Interviewer: The target is a MarR family DNA-binding transcriptional regulator from Pseudonocardiaceae.

Target sequence: MRDAEKGQLVDRVVHAQRRLQRHVASTHSNPLLQVNLTMQQLKVLLMLSMGGSLSGQELTRGLGVGSATVTGLVDRLVNQGLVLRREDPHDRRVRLVEPTEAGRALVAELEAAGTEHFRGLLATLDAEDLLALERIVNRLTAAATAGSSTACG

Starting minibinder: MSEEIKKLIEEAREIVKNDERGQEVVEQLVQVGATADELEIILEQFKNGKRNYYYFFLILKSKIEKMFQ

The two are predicted to dock like this:
């Protein structure tokens, strides 16, 4: 396949992916409206689910808001049972924030809601197409990983 | 910030000027540096009266994941 033809196919795939993304975003009906969190509280919970435990200083830096605001956000999440505070074992003056089991479960539920919609779309494909898609995604993942490690040794 | 992004944000703010939750979403999109494509999709949802926030959740998650790279 000539390089120009390959470049055109890459562009077509990129555009097809964008059309799918727009369709999902426009037609998706999701009961996430029932989540009883402000968007700042949701952001804190997501940061904790990815970072494990974070100090108030780390949350302040990541959120770009003042420490008093972070304290208020964390207080509300503690009252909802979604996060907890504990002392840093290396420095008792440092308070760490981390998700509770309920907080981790809520994030997983939000992620699963989108996964369920996508699973429904995938289920319209036959087995041949599903196997091809898996193979292609695995090749892209391998290429991304190989690019990261090419300088190593 | 590009002029395209500034115009999309201004339009979004106008649509949600009486919608506190929508205002929160728009300001978080500004703070996390949403792309023009992401903003266009959110704007389309707002213009159609949709407020499910699932796509906003995906944007937010993606941007936060990059913070932990």
């Amino acid at each position: 396949m000539r390089d120009a033809e390959k470049g055109q196919l890459v562009d077509r795939v990129v555009h097809a992916q964008r059309r799918l993304q727009r369709h999902v975003a426009s037609t998706h009906s999701n009961p996430l409206l029932q989540v009883n969190l402000t968007m700042q509280q949701l952001k804190v919970l997501l940061m904790l689910s990815m970072g494990g435990s974070l100090s108030g200083q780390e949350l302040t830096r990541g959120l770009g808001v003042g420490s008093a605001t972070v304290t208020g956000l964390v207080d509300r999440l503690v009252n909802q049972g979604l996060v907890l505070r504990r002392e840093d074992p290396h420095d008792r003056r440092v308070r760490l924030v981390e998700p509770t089991e309920a907080g981790r479960a809520l994030v997983a539920e939000l992620e699963a809601a989108g996964t369920e919609h996508f699973r429904g779309l995938l289920a319209t494909l036959d087995a041949e197409d599903l196997l091809a898609l898996e193979r292609i995604v695995n090749r892209l993942t391998a290429a991304a990983t190989a690019g990261s490690s090419t300088a190593c040794g | 910030m590009s002029e395209e992004i500034k115009k999309l944000i201004e339009e979004a703010r106008e649509i949600v000027k009486n919608d506190e939750r929508g205002q929160e979403v728009v300001e978080q999109l500004v703070q996390v540096g949403a792309t023009a494509d992401e903003l266009e999709i959110i704007l389309e949802q707002f213009k159609n009266g949709k407020r499910n926030y699932y796509y906003f959740f995906l944007i937010l998650k993606s941007k936060i994941e990059k913070m932990f790279q």

Designer: Every structure and binding change here is a computer prediction, not an observation.

Interviewer: Does the binder bind better with Phe56Lys and Leu60Met?

Designer: No, it is predicted to bind far worse. In the starting binder, Phe56 rests on the target's Met39, and Leu60 on its Leu42, Lys43 and Leu46. The variant has no reliable pose. A charged lysine probably suits this greasy surface poorly, though the two edits can't be separated.

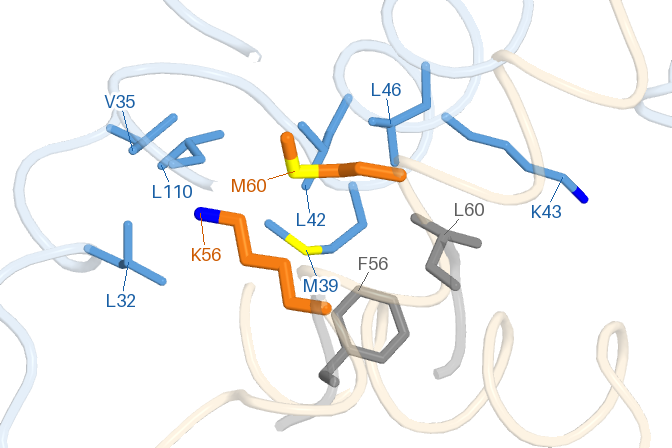
Phe56Lys and Leu60Met, laid onto the earlier pose near Met39, Leu42 and Leu46, with old side chains gray, new ones orange and target residues blue. In every panel, a dashed line is a polar contact in that particular model; the text follows the consensus of the predictions, so the two can differ.

Interviewer: Does a candidate with Val25Leu and Gln28Phe gain or lose affinity?

Designer: It loses predicted affinity. Leu25 presses on the target's Met39, which valine only grazed, and Phe28 touches it as glutamine did. But the binder's Arg21 and Glu24 lose their packing there, so the larger side chains may crowd their neighbors.

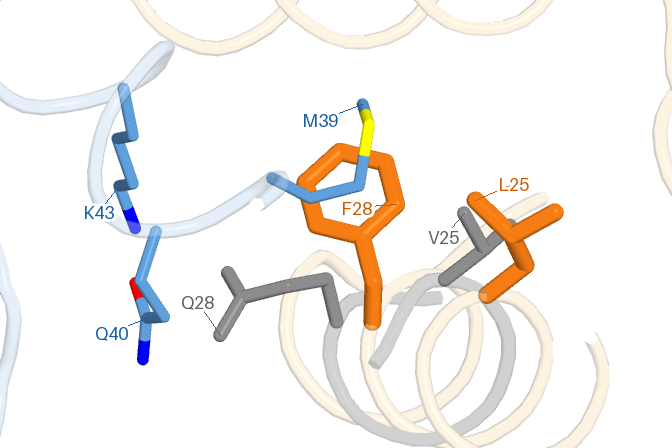
Val25Leu and Gln28Phe beside the target's Met39, Gln40 and Lys43.

Interviewer: How would Gln31Asn change the interaction?

Designer: It likely wouldn't change it, according to the model. The shorter amide hydrogen-bonds to the target's Lys43 just as glutamine does. The starting design remains the running best.

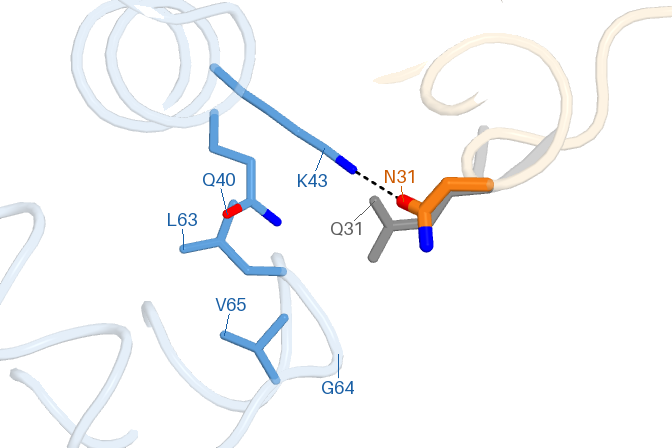
Gln31Asn near the target's Gln40, Lys43 and Leu63.

Interviewer: How do Tyr54Trp and Ile64Val change binding?

Designer: They boost predicted binding, and both are carried forward in the running best. Tyr54 lay against the target's His28, Asn30 and Gly114. Tryptophan keeps Gly114 and trades the others for Val24, Ala25, Thr27 and Ala113, while the binder's Asn52 gains a hydrogen bond to the target's Thr27 backbone. Val64 holds the target's Leu46 and Met47 but gives up Lys43 and Met50. The broader ring may fill its site better, but neither edit is tested alone.

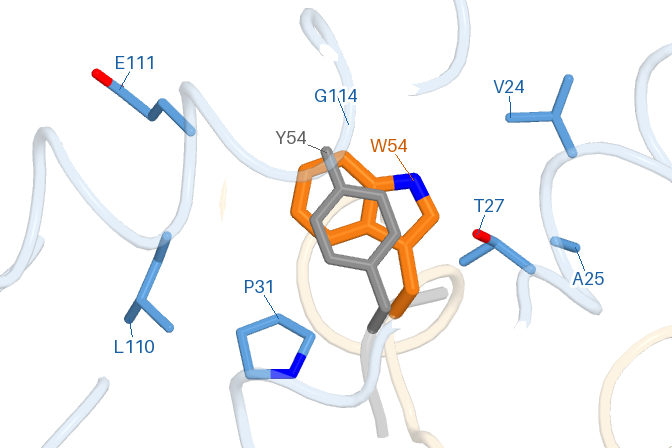
Tyr54Trp among the target's Val24, Ala25, Thr27 and Gly114.

Interviewer: Would a candidate with Ile41Tyr and Phe68Leu bind less well than the running best?

Designer: Yes, the prediction is weaker binding. Tyr41 keeps isoleucine's contact with the target's Arg22 and adds Ala25, but the binder's Gln45 loses its hydrogen bond to that alanine's backbone. Leu68 retains the target's Met47 and Met50 without reaching Gly51 and Leu54 as the ring did. Either loss could matter.

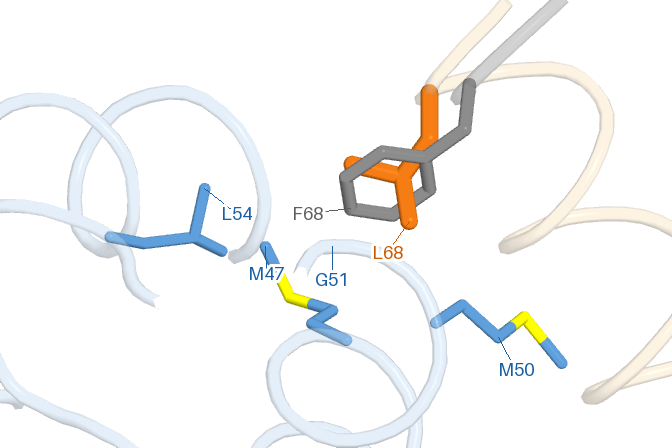
Phe68Leu beside the target's Met47, Met50, Gly51 and Leu54.

Interviewer: Is binding better with Arg51His and Asn52Met?

Designer: No, it is modelled as worse. Arg51 hardly met the target, and His51 makes a backbone hydrogen bond with the target's Asn30. However, Met52 merely leans on the target's Ser26, where asparagine bonded to the Thr27 backbone, and the binder's Gln45 loses its bond too. Exposed backbone here probably prefers polar partners.

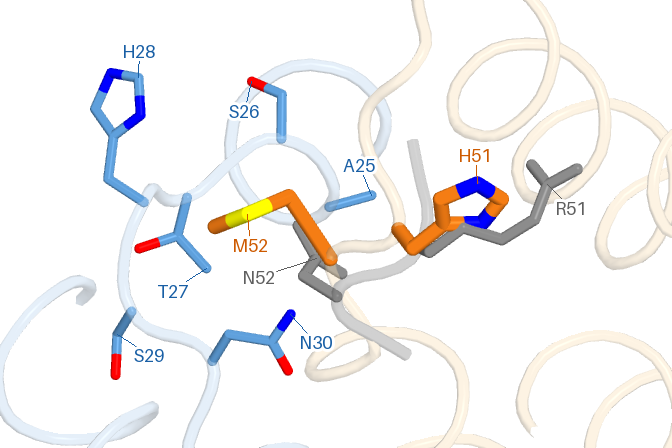
Arg51His and Asn52Met along the target's stretch from Ala25 to Asn30.

Interviewer: Does Ile41Asp gain or lose affinity?

Designer: It loses affinity in the prediction, although aspartate forms salt bridges with the target's Arg18 and Arg22, where isoleucine simply packed on Arg22. The binder's Gln45 again loses its backbone bond, and Trp54 slips off the target's Val24 and Thr27. The tyrosine candidate shared those losses, so isoleucine's shape may help seat this region.

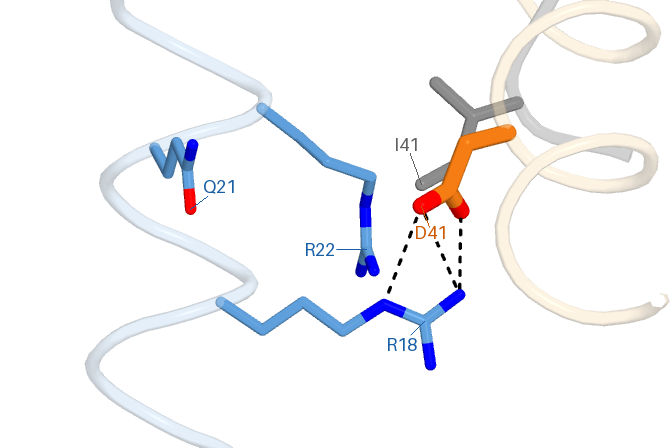
Ile41Asp facing the target's Arg18, Gln21 and Arg22.

Interviewer: What would Gln31Asn do to the interaction in the current running best?

Designer: Binding is expected to stay about the same. Here Gln31 only brushes the target, and asparagine restores the hydrogen bond to the target's Lys43. That bond seems to be worth little, and glutamine stays.

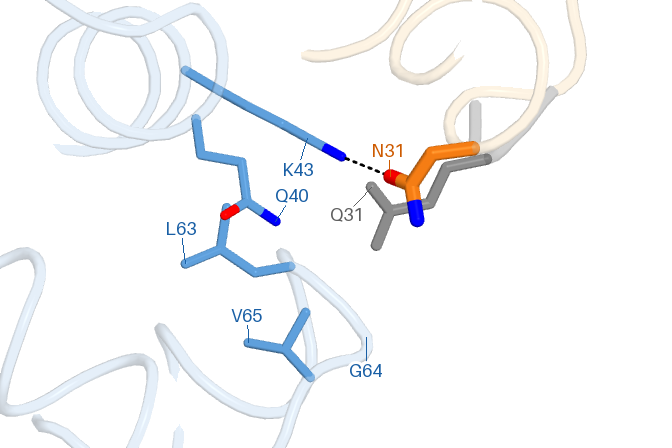
Gln31Asn with the target's Lys43, Leu63 and Val65.

Interviewer: How does Phe57Leu change binding?

Designer: It sharply erodes predicted binding. Phenylalanine spans the target's Leu42, Leu46, Leu110 and Glu111, whereas leucine reaches just Leu42 and Leu110. The binder's Glu24 and Asn52 also lose hydrogen bonds to the target backbone. Leucine is still hydrophobic, so this pocket appears to need the ring's size and shape.

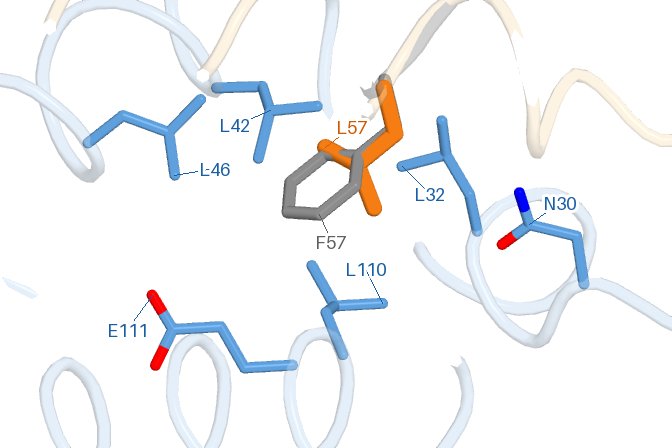
Phe57Leu among the target's Leu42, Leu46, Leu110 and Glu111.

Interviewer: Would Val25Leu with Met67Asn bind less well than the running best?

Designer: Yes, far less well by prediction, and the model can't place the binder with confidence. Val25 was packed against the target's Met39, and Met67 against its Met47 and Gly62. A short, polar asparagine may be a poor substitute there, but Val25Leu also featured in an earlier weaker candidate and could share the blame.

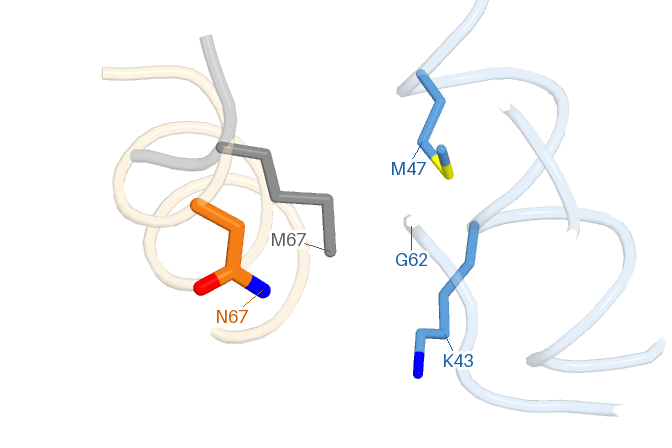
Met67Asn near the target's Lys43, Met47 and Gly62.

Interviewer: Do Gln31Glu and Leu60Phe improve binding?

Designer: No, computed binding is much worse. Glu31 turns a glancing contact into a salt bridge with the target's Lys43, and Phe60 touches the same target residues as leucine: Leu42, Lys43 and Leu46. Yet the binder's Glu24 loses its bond to the target's Met39 backbone, and Val25 loses its packing there. The ring may be too bulky, wedging the neighboring helix away.

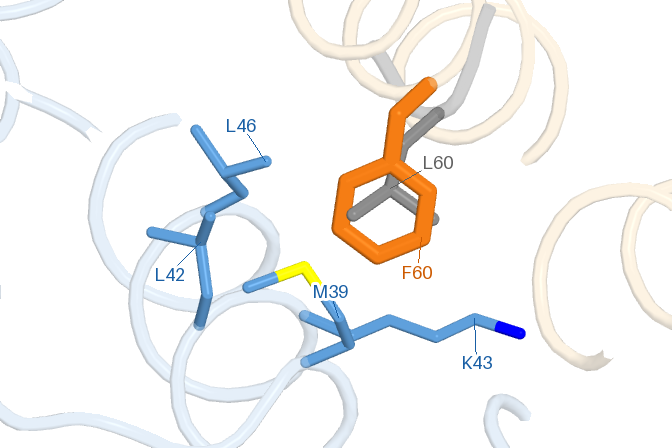
Leu60Phe against the target's Met39, Leu42, Lys43 and Leu46.

Interviewer: Is affinity gained or lost with Asp37Ser and Tyr55Lys?

Designer: Lost, the model predicts. Serine gives up aspartate's salt bridge with the target's Arg18 and finds no lasting partner. Lys55 only skims the target's Ala25, where tyrosine packed, and the binder's Asn52 and Trp54 lose contacts as well. Both edits remove an interaction, so either may be responsible.

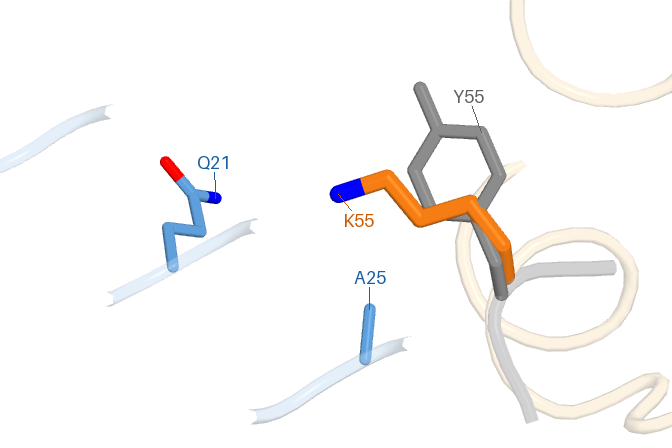
Tyr55Lys beside the target's Gln21 and Ala25.

Interviewer: How would Arg21Phe affect the interaction?

Designer: It would weaken it, going by the prediction. Arginine packs on the target's Met39 and hydrogen-bonds to its Leu37 backbone. Phenylalanine keeps Met39 and adds Leu32 and Leu33, but cannot make that bond, and the binder's Glu24 comes off the target's Thr38. The extra hydrophobic contact apparently doesn't repay the polar anchor.

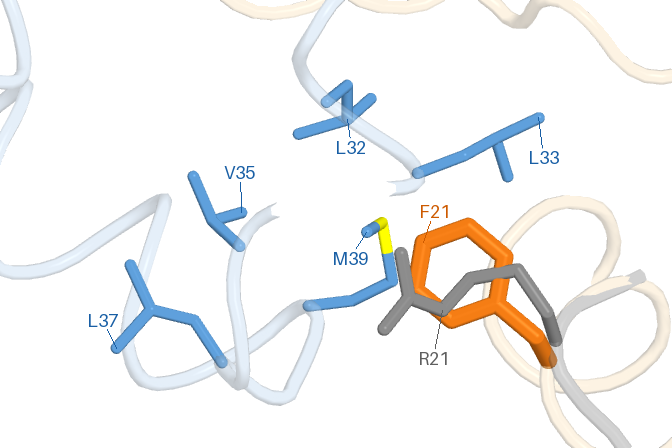
Arg21Phe near the target's Leu32, Leu33, Leu37 and Met39.

Interviewer: What do Glu24Pro and Phe56Tyr do to binding?

Designer: They erode it severely in the model, leaving no dependable pose. Glu24 packed on the target's Thr38 and Met39 and bonded to the Met39 backbone, while Phe56 also rested on Met39. Proline can't make that bond and tends to disrupt helices, and tyrosine brings a hydroxyl into a greasy spot. Their separate effects are unknown.

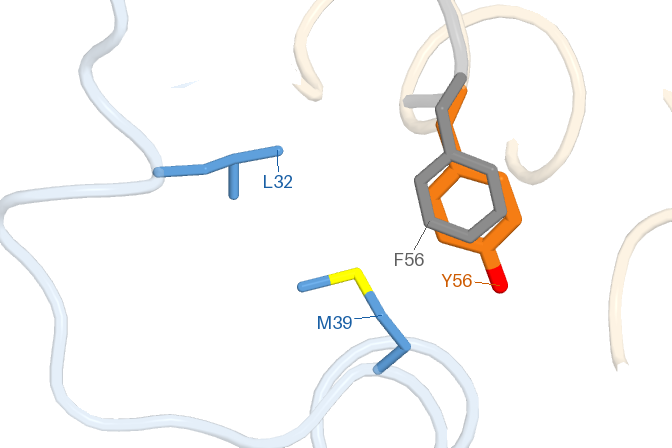
Phe56Tyr next to the target's Leu32 and Met39.

Interviewer: Would Val64Pro with Met67Ile bind less well than the running best?

Designer: Yes, predicted binding falls a long way, and no trustworthy pose emerges. Val64 lay on the target's Leu46 and Met47, and Met67 on its Met47 and Gly62. Proline plausibly distorts the binder's fourth helix, which supplies much of the hydrophobic face, so this says little about isoleucine itself.

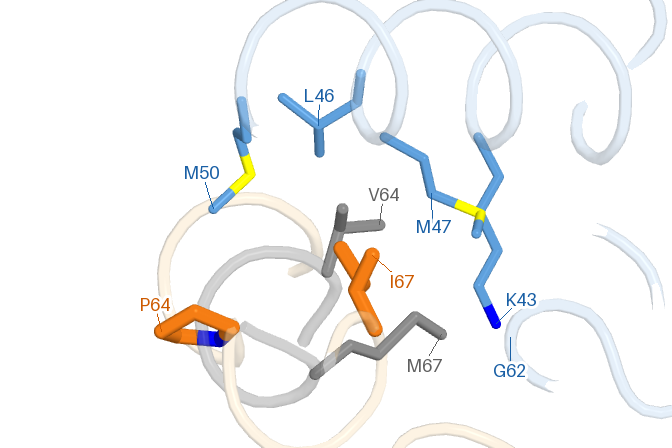
Val64Pro and Met67Ile facing the target's Leu46, Met47, Met50 and Gly62.

Interviewer: Does the binder do better with Tyr55Arg?

Designer: No, it is expected to bind worse. Tyrosine covers the target's Ala25, while arginine makes no stable contact, and the binder's Trp54 loses the target's Val24. Together with the lysine candidate, this suggests that a flat ring suits the spot better than a flexible, positive chain.

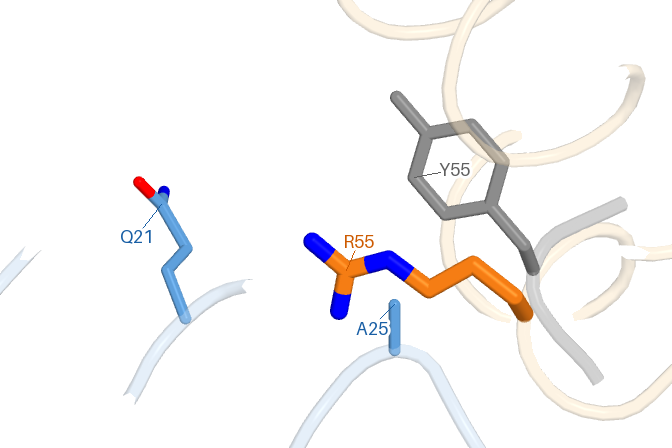
Tyr55Arg near the target's Gln21 and Ala25.

Interviewer: Does Gln28Met gain or lose affinity?

Designer: It gains predicted affinity and becomes the running best. Glutamine packed on the target's Met39 and hydrogen-bonded to its Gln40. Methionine gives up that bond but packs along Met39, Gln40 and Lys43. Elsewhere, the binder's Asn52 shifts its backbone bond from the target's Thr27 to His28. A flexible, nonpolar chain probably fits here more easily than the rigid phenylalanine tried earlier, though that came with Val25Leu.

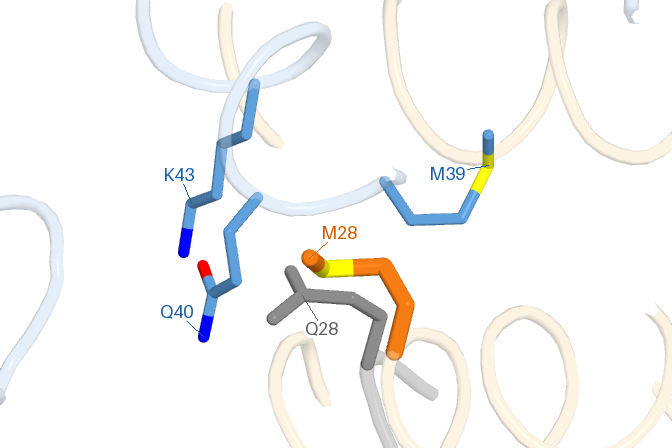
Gln28Met against the target's Met39, Gln40 and Lys43.

Interviewer: Which design is best overall?

Designer: The one carrying Gln28Met, Tyr54Trp and Ile64Val. It has a confident pose and is predicted to bind far better than the start. Its Trp54 sits against the target's His28, Asn30 and Gly114, as tyrosine originally did, so the ring's exact placement is uncertain.

Final sequence: MSEEIKKLIEEAREIVKNDERGQEVVEMLVQVGATADELEIILEQFKNGKRNYWYFFLILKSKVEKMFQ

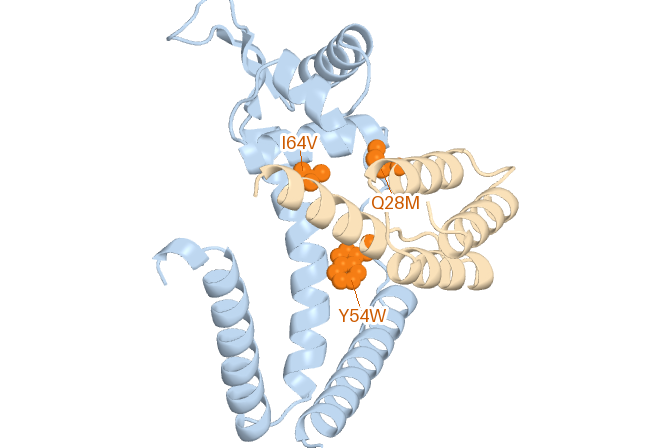
The whole final complex, with the target pale blue, the binder pale orange and side chains that differ from the start as orange spheres.

Interviewer: What does this target want from a binder?

Designer: The predictions favor a well-fitted hydrophobic face on the binder's fourth helix. Phe57 has the clearest support, in the target's pocket around Leu46 and Leu110, and Tyr55 is preferred over a positive residue at the target's Ala25. Trp54, Phe56, Leu60, Val64, Met67 and Phe68 complete that face, though their evidence comes from paired edits.

Around the target's Met39, they favor flexible Met28 and small Val25, with Arg21 and Glu24 bonding to the target backbone. Polar Gln45 and Asn52 do the same along the target's Ala25 to His28. The binder's Ile41 packs on the target's Arg22 and Asp37 pairs with its Arg18, while position 31 accepts either amide.

They argue against prolines in the helices, polar residues on the hydrophobic face, extra bulk at binder positions 25 and 60, and new salt bridges or hydrophobic contacts that come at the cost of existing backbone hydrogen bonds.